# Reading an antibody interface on acyl carrier protein

The target is acyl carrier protein from Paenibacillaceae, possibly a single domain of it.

Target sequence: MPEQWSKEQIEEKVKQLVHEQLRVEPADIRDDADFVDDYGADSLDLTELVISLEDEFSVRVPESEMKRLNSVGAVVGFLAEQQSK

Starting antibody, heavy and light variable domains: VH: QVQLVQSGAEVKKPGASVKVSCRASGYISDFRAISWVRQAPGQGLEWMGWINPVDGTTDYSQKLQGRVTMTTDTSTNTVYMELRTLQSDDTAVYYCARGLVLIDGVILGHGMDVWGQGTTVTVSS VL: DVVMTQSPLSLPVTLGQPASISCRSSQSLLYSNGRYLLNWFQQGPGQSPRRLIYKASDRASGVPDRFSGSGSGTDFTLKISRVEAEDVGVYYCMQSLQLPLTFGGGTKVEIK

Predicted complex (target, then binder):
Amino acid sequence: MPEQWSKEQIEEKVKQLVHEQLRVEPADIRDDADFVDDYGADSLDLTELVISLEDEFSVRVPESEMKRLNSVGAVVGFLAEQQSK
Amino acid sequence: QVQLVQSGAEVKKPGASVKVSCRASGYISDFRAISWVRQAPGQGLEWMGWINPVDGTTDYSQKLQGRVTMTTDTSTNTVYMELRTLQSDDTAVYYCARGLVLIDGVILGHGMDVWGQGTTVTVSS
Amino acid sequence: DVVMTQSPLSLPVTLGQPASISCRSSQSLLYSNGRYLLNWFQQGPGQSPRRLIYKASDRASGVPDRFSGSGSGTDFTLKISRVEAEDVGVYYCMQSLQLPLTFGGGTKVEIK
């Protein structure tokens, strides 16, 4: 990923996708909220979110990472790691 | 933008086999499946089966079970559909289309957002 | 298998006028998240299908807002608010709730 996204830019885009894909109001989006427990996401919602993340950030999300990508904060952290590789 | 590029048209005799390729531009996500759909001349769309391009898992329509095999070559981002024992009513345009694999491993045809250009297979004596 | 029935089979329309296509499934398409797994595709002459609508009412990327999907349970509708010349072709509904994936028989939209 040759782009130089700041952490703030990553977070803004992730929150936009969470708002759009999980239908969560922006005011309710918190870094530590669990997509399943707090926002009621099911496996279809999560799968659609993940493919949107892959497309938007031009990254691959391995299936093995899905368990820990359960919040905005976790997703932003993962994407920031991919950028430094 | 992902594209699916299929192999060229084929003319076959009854009893022969055909193998159609479908190559994705770029890598194939762990969360994508490839479906094959065919369309006989002047007819509608018929789902044939799907393949998970990462692990090779397949499921085929009951109508075609025993005649169809789908395989994957991850080194080239290509899936293949082979249809054996061809008859004249297998004459059709064959499409590949990208679908979804859910996080829990259940394959849904939801998504079908990218389609290949189609491969015409003609079976005539 | 889930049987998908479309009507009408042929739909001649005048440019700028609305069009409506019906699709009925032999069983509910309700998924556990409260959404209906019903898709609409358009196939222009000599072209591959292209997705218009998924989850009954969500427009695919790049699809003009003159296309809308609605419905619930077993009854679904695709509407074109103002038909344009590029809208000709055959429209298919497809259920994606269970395998085998099944399509409606198609509706041919043509300019009269």

Every structure and every effect on binding described here is computed, the effects coming from a structure prediction model's own scoring of the interface; nothing is measured. Residues are numbered sequentially along each chain.

## Heavy CDR-H3 on the target's helix

Round 1. What happens when two CDR-H3 residues of the heavy chain shrink together, L to V at position 102 and H to T at position 110?

Prediction: the pair is roughly neutral in silico, so the parent stays as it is. Heavy L102 packs against the target's L44 and T47; V102 keeps L44 and trades T47 for S43. Heavy H110 hydrogen-bonds to the target's E48, while T110 only grazes it. V is still greasy, which probably helps it stand in for L. The loss at position 110 shows no clear cost, though the two effects could be offsetting each other.

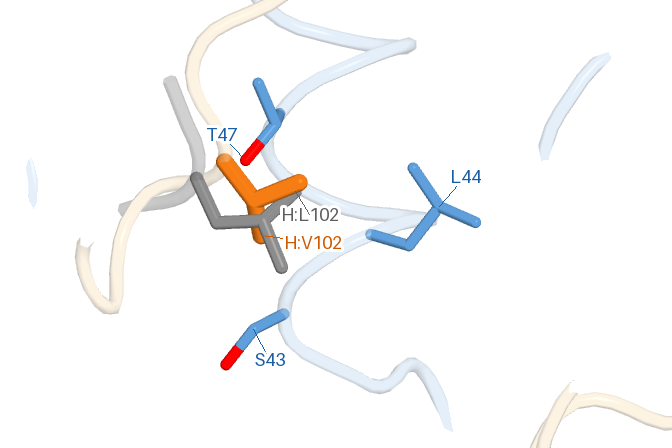
Heavy L to V at position 102, with the old side chain in gray, the new one in orange and the target's S43, L44 and T47 in blue. In every panel, a dashed line is a polar contact in that particular model; a bond that most other predictions lack is treated as absent in the text.

Round 2. Can CDR-H3 of the heavy chain take I to P at position 103 along with H to F at position 110?

Prediction: this version underperforms the parent in silico and is not carried forward. In the parent, heavy I103 packs on the target's L46, T47 and M66, and its backbone hydrogen-bonds to T47. The model gives no reliable placement for either new residue, so the new contacts cannot be read. One likely factor is that P has no backbone NH to offer, but F110 changes at the same time.

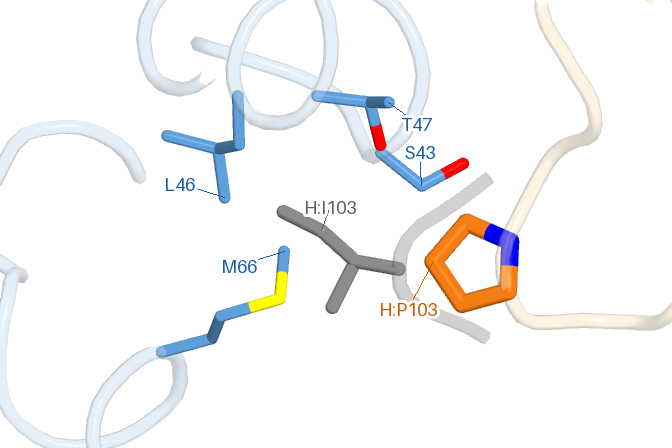
Heavy I to P at position 103, shown with the target's S43, L46, T47 and M66.

Round 3. What if heavy position 103 becomes charged, I to K, while S becomes F at position 29 in CDR-H1?

Prediction: the double replacement is expected to destabilize the complex, and the parent remains. Heavy S29 starts with a hydrogen bond to the target's E54, which F cannot make through its side chain. Heavy I103 starts among L46, T47 and M66, where a charged K is presumably less at home than a greasy side chain. Neither new residue is placed with confidence, so the split between them stays open.

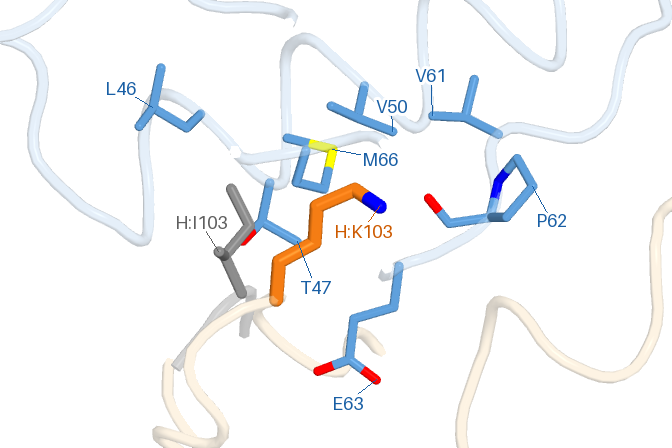
Heavy I to K at position 103, laid onto the parent's pose, with the target's L46, T47, V50, V61, P62, E63 and M66.

## Heavy CDR-H1 and the light chain

Round 4. How does the antibody respond to Y to F at heavy position 27 in CDR-H1, paired with K to R at light position 55 in CDR-L2?

Prediction: the pair is predicted to stabilize the complex, and this design becomes the parent. Heavy Y27 packs on the target's R60 alone; F27 reaches E54 and V59 as well. Light K55 has a salt bridge with E48, whereas R55 hydrogen-bonds to Q21 instead. The broader contact of F27 may be what helps, since a ring without a hydroxyl suits a greasy neighbor such as V59, but the light-chain change could also contribute.

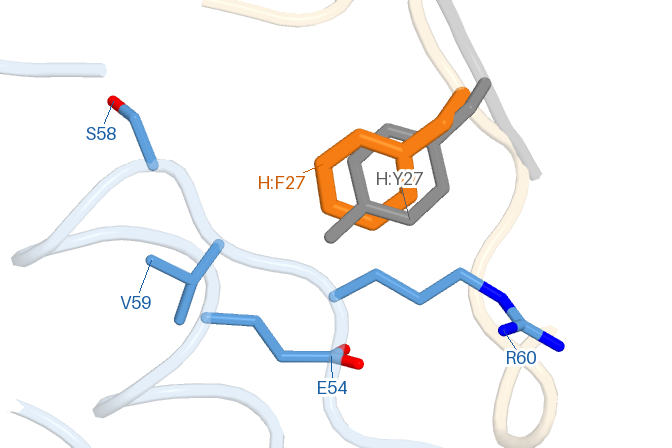
Heavy Y to F at position 27, beside the target's E54, S58, V59 and R60.

Round 5. What does S do in place of two larger heavy residues, R at position 32 in CDR-H1 and L at position 102 in CDR-H3?

Prediction: the model expects weaker binding, and the parent is kept. Heavy R32 packs on the target's I51 and forms a salt bridge with the target's D55; S32 has no steady contact. Heavy S102 only brushes S43, L44 and T47, where L102 packed firmly on the last two. New light-chain contacts appear, including a salt bridge from R51 to E48, without making up the difference. Small, polar S probably fills too little space at both sites.

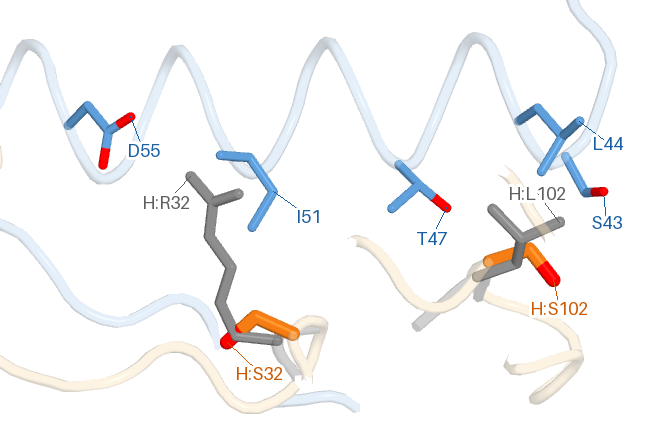
Heavy R to S at position 32 and L to S at position 102, with the target's S43, L44, T47, I51 and D55.

Round 6. Can heavy CDR-H1 accept F to Q at position 31 while the light chain changes Y to W at position 54, R to K at position 55 and S to Y at position 57?

Prediction: the four replacements together strongly destabilize the modelled complex, so the parent stands. Heavy F31 packs on the target's T47, V50, E63 and M66; Q31 keeps only T47 and M66. On the light chain, W54 packs on E48, and K55 gains L44 and a salt bridge with D45, while position 57 has no steady contact before or after. The antibody also shifts on the target, which blurs the cause. Polar Q in place of a greasy ring is a plausible part of it.

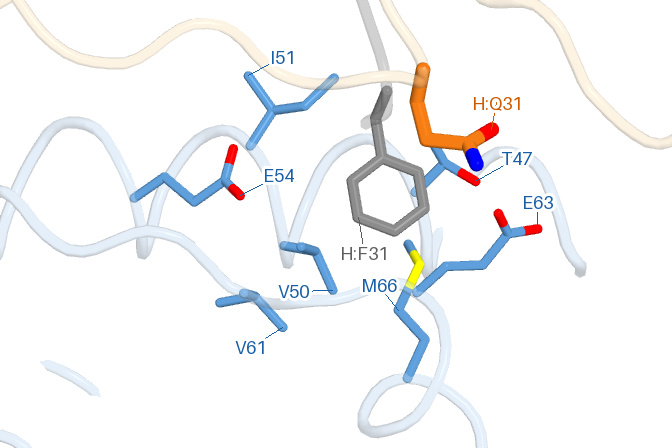
Heavy F to Q at position 31, with the target's T47, V50, I51, E54, V61, E63 and M66.

Round 7. What follows from D to M at heavy position 30 in CDR-H1 and R to W at light position 35 in CDR-L1?

Prediction: the design falls far behind the parent in silico and is dropped. Heavy D30 forms a salt bridge with the target's R60, and its side chain hydrogen-bonds to the backbone of E63. Light R35 hydrogen-bonds to the backbone of Q21, though it also sits near the like-charged R23. The new residues have no trustworthy placement. Uncharged M cannot replace the salt bridge, which may explain some of the loss.

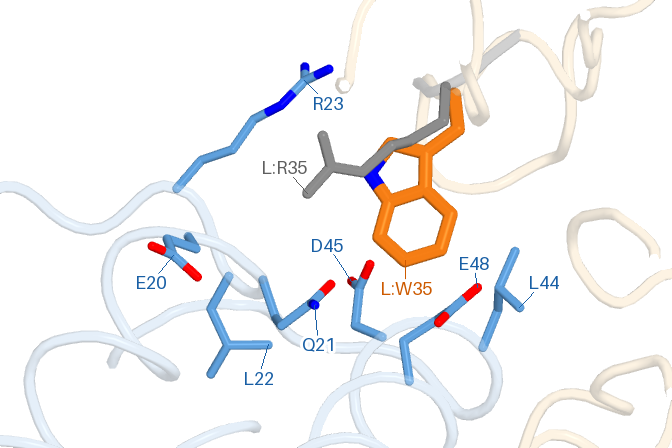
Light R to W at position 35, laid onto the parent's pose, with the target's E20, Q21, L22, R23, L44, D45 and E48.

## The greasy center and its charged surroundings

Round 8. Is a slightly smaller side chain enough at heavy position 100 in CDR-H3, L to V, when light position 37 in CDR-L1 goes from L to Q?

Prediction: the pair is predicted to destabilize the complex, leaving the parent in place. Heavy L100 packs on the target's T47 and I51, and V100 holds only I51. Light L37 packs on L44, which Q37 hardly reaches. Both changes give up greasy surface, a likely reason for the decline, but their shares cannot be separated.

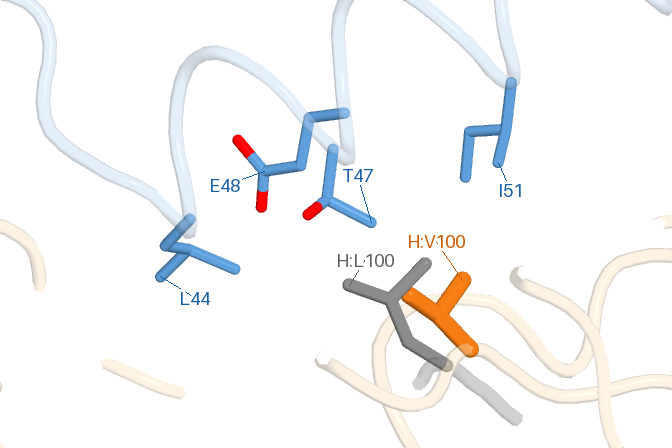
Heavy L to V at position 100, near the target's L44, T47, E48 and I51.

Round 9. What if heavy D30 becomes V, and light R55 becomes D?

Prediction: the variant scores below the parent, which is carried on. The heavy D30 salt bridge with the target's R60 and its hydrogen bond to the E63 backbone both vanish; V30 merely grazes V61. Light R55 loses its hydrogen bond to Q21, and D55 finds no steady partner. Losing the charge pair with R60 is a reasonable suspect, alongside the reversed charge on the light chain.

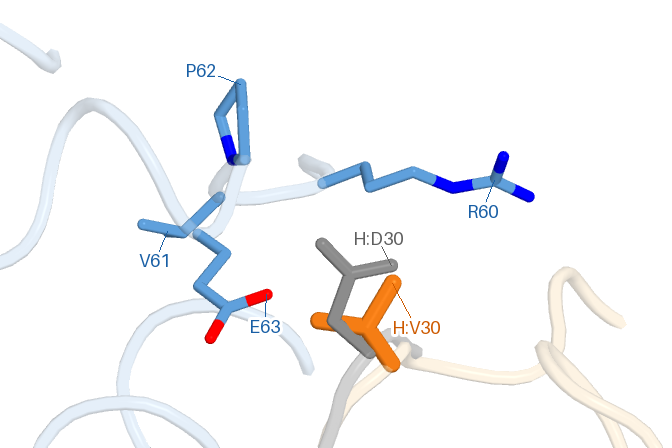
Heavy D to V at position 30, with the target's R60, V61, P62 and E63.

Round 10. Do two tyrosines suit heavy CDR-H1, F to Y at position 27 and R to Y at position 32?

Prediction: the change is strongly destabilizing in the model, and the parent is retained. Heavy Y27 packs on the same target residues as F27: E54, V59 and R60. Heavy Y32 keeps its packing on I51 but loses the salt bridge that R32 makes with the target's D55. That lost charge pair may matter, yet the contacts do not account for so large a drop, and they do not show which tyrosine is responsible.

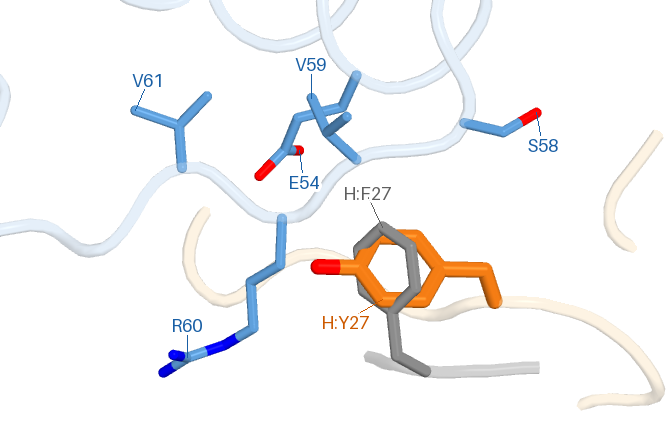
Heavy F to Y at position 27, with the target's E54, S58, V59, R60 and V61.

Round 11. How does H to Y at heavy position 110 in CDR-H3 fare alongside R to K at light position 55 in CDR-L2?

Prediction: this pair underperforms the parent by a wide margin in silico and goes no further. Heavy Y110 keeps the hydrogen bond to the target's E48 and adds packing on L44, so the local picture looks sound. Light K55, however, gives up Q21 and lies near R23, a like charge. Heavy F31 also loses T47, and light N33 loses its hydrogen bond to D45. Repulsion from R23 may contribute, but the size of the loss remains unexplained.

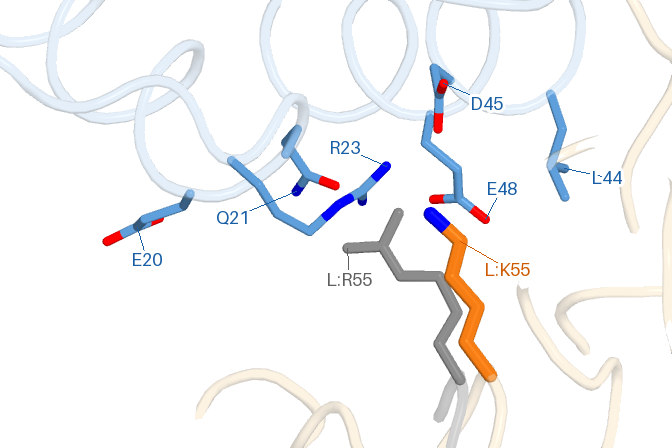
Light R to K at position 55, with the target's E20, Q21, R23, L44, D45 and E48.

Round 12. Can CDR-H3 of the heavy chain hold larger rings, L to F at position 102 and D to W at position 113?

Prediction: the complex is predicted to be far less stable, and the parent stays. Heavy L102 packs on the target's L44 and T47, while heavy D113 lies close to the like-charged D55 of the target. Neither ring is placed reliably, so the contacts cannot explain the result. Added bulk is a possible cause, with no way to choose between the two positions.

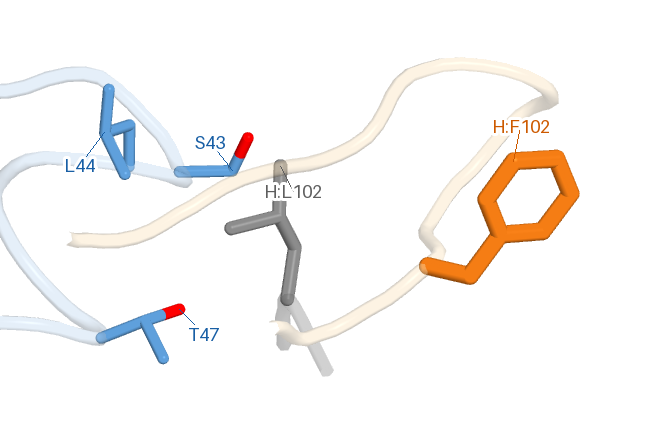
Heavy L to F at position 102, laid onto the parent's pose, with the target's S43, L44 and T47.

## Light CDR-L1 and the target's acidic residues

Round 13. What do four replacements do together: on the heavy chain R to Y at position 32, D to K at position 55 and G to A at position 109, and on the light chain N to R at position 33?

Prediction: the combination outperforms the parent in silico and takes its place. Heavy Y32 keeps I51 but gives up the salt bridge with the target's D55. Heavy K55, in CDR-H2, gains one with E63, where D55 of the heavy chain had no steady contact. Light R33 forms salt bridges with the target's D42 and D45, although it sits near R23, and light R35 now pairs with D42 too. A109 adds only a faint touch on L44. The new positive charges facing acids probably help, but the four are not tested apart.

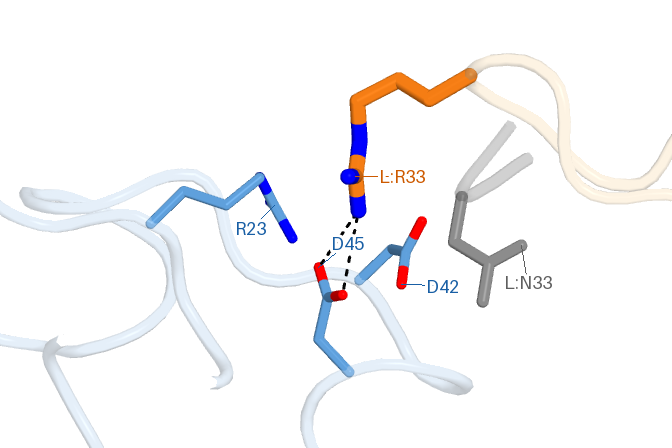
Light N to R at position 33, with the previous parent laid onto the new pose and the target's R23, D42 and D45.

Round 14. With those changes in place, what comes of R to K at light position 55 and D to N at light position 58, both in CDR-L2?

Prediction: the pair is predicted to stabilize the complex further, and it becomes the parent. Light R55 and K55 both make a salt bridge with the target's E48, and position 58 has no steady contact either way. Heavy D30 gains packing on E63. These contacts explain little; removing a negative charge opposite an acidic target may help.

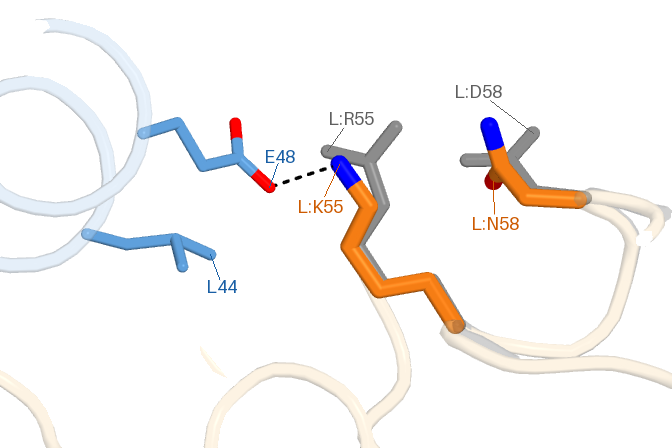
Light R to K at position 55 and D to N at position 58, with the target's L44 and E48.

Round 15. Does the new parent tolerate F in place of L at both heavy positions 100 and 102 in CDR-H3?

Prediction: the double replacement is strongly destabilizing in silico, and the parent is unchanged. Heavy F100 keeps I51 but loses T47; F102 keeps L44 but loses S43. Heavy F31 also lets go of E54. The larger, rigid rings seem to fit less well than L, though the round does not say which one costs more.

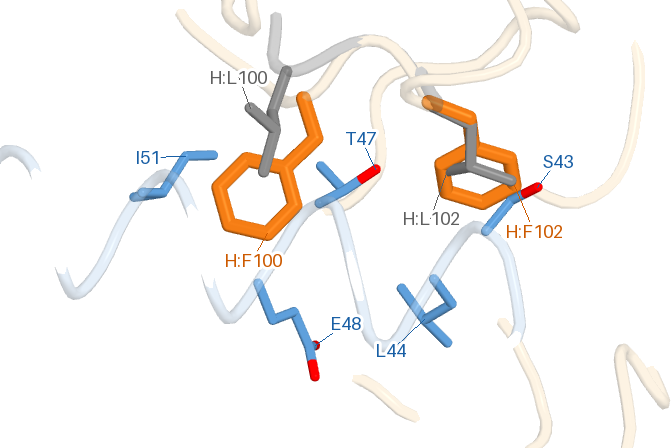
Heavy L to F at positions 100 and 102, with the target's S43, L44, T47, E48 and I51.

Round 16. What changes with Y to F at heavy position 32 and R to I at light position 33?

Prediction: binding is expected to be much weaker, so the parent holds. Heavy F32 has no steady contact, where Y32 packed on the target's I51. Light I33 loses the salt bridges with D42 and D45, and light S32 loses its hydrogen bond to D42. I carries no charge to pair with those acids, a likely contribution, but the heavy-chain change may weigh in as well.

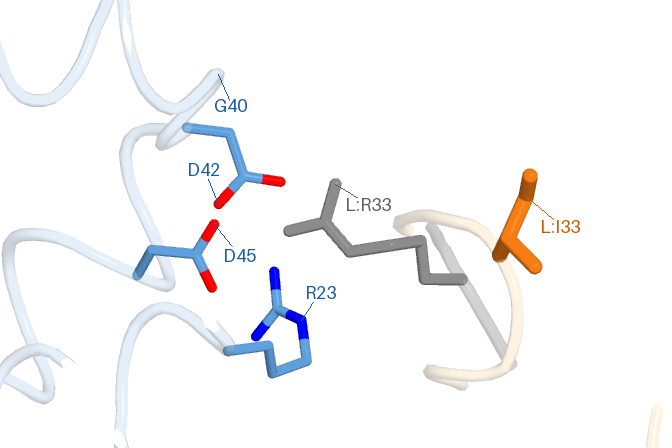
Light R to I at position 33, with the target's R23, G40, D42 and D45.

Round 17. How does the parent take S to N at position 29, V to Y at position 101 and I to Y at position 103 on the heavy chain, plus R to S at position 35 on the light chain?

Prediction: the set falls far short of the parent in silico and is not adopted. Heavy N29 keeps the hydrogen bond to the target's E54, and position 101 had little contact to lose. Heavy Y103 leaves L46, T47 and M66 for E63, and its backbone hydrogen bond to T47 disappears. Light S35 loses the salt bridges with D42 and D45 and barely meets L44. Losing that charge pairing plausibly hurts, as may the move at 103, but the round cannot rank them.

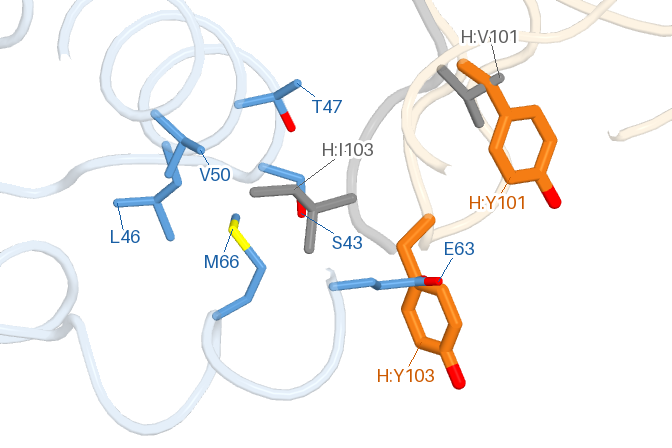
Heavy V to Y at position 101 and I to Y at position 103, with the target's S43, L46, T47, V50, E63 and M66.

## The whole complex

The best design overall is the parent that emerged from round 14. It is predicted to be far better than the starting antibody.

Final antibody, heavy and light variable domains: VH: QVQLVQSGAEVKKPGASVKVSCRASGFISDFYAISWVRQAPGQGLEWMGWINPVKGTTDYSQKLQGRVTMTTDTSTNTVYMELRTLQSDDTAVYYCARGLVLIDGVILAHGMDVWGQGTTVTVSS VL: DVVMTQSPLSLPVTLGQPASISCRSSQSLLYSRGRYLLNWFQQGPGQSPRRLIYKASNRASGVPDRFSGSGSGTDFTLKISRVEAEDVGVYYCMQSLQLPLTFGGGTKVEIK

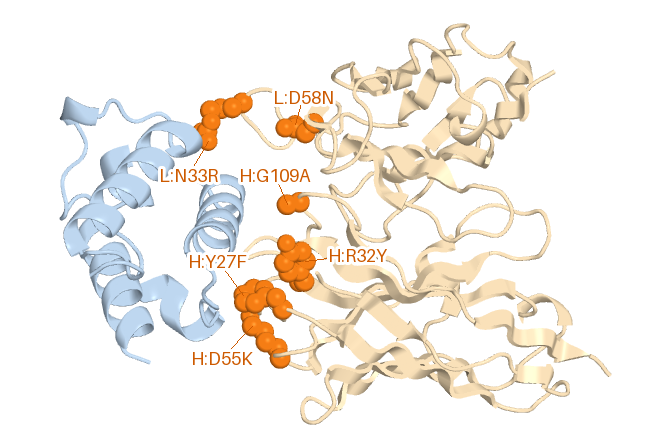
The whole final complex, with the target in pale blue, the binder in pale orange and the side chains that differ from the start as orange spheres.

## What this target wants from a binder

The predictions favor a greasy center ringed by well-placed charges. On the heavy chain, F31, L100, L102 and I103 cover the target's L44, L46, T47, V50, I51 and M66. Keep these side chains greasy and close to their present size. At 102, V is roughly neutral alongside a second change, while S and F both appear in losing pairs. At 103, P, K and Y all come with losses, always in company.

At heavy position 27, F is the better-supported choice over Y, though each comparison includes another change. Position 32 depends on its surroundings: Y appears in both a losing and a winning combination, so it is best judged together with its partners.

Charge should answer charge. Heavy D30 suits the target's R60, and both uncharged replacements there come with losses. Heavy K55 pairs with E63, light R33 and R35 with D42 and D45, and light K55 with E48. Light position 55 is sensitive to context, since K appears in losing rounds before it appears in a winning one. The target's R23 is a reason to place positive charges with care.

The predictions advise against bulky rings at heavy 100 and 102, and against uncharged side chains at heavy 30 and light 33 and 35. The hydrogen bond from heavy H110 to E48 looks less decisive: losing it in round 1 shows no clear cost, and keeping it in round 11 does not rescue the design. Because nearly every round changes several residues at once, single replacements would be the natural way to test these lessons.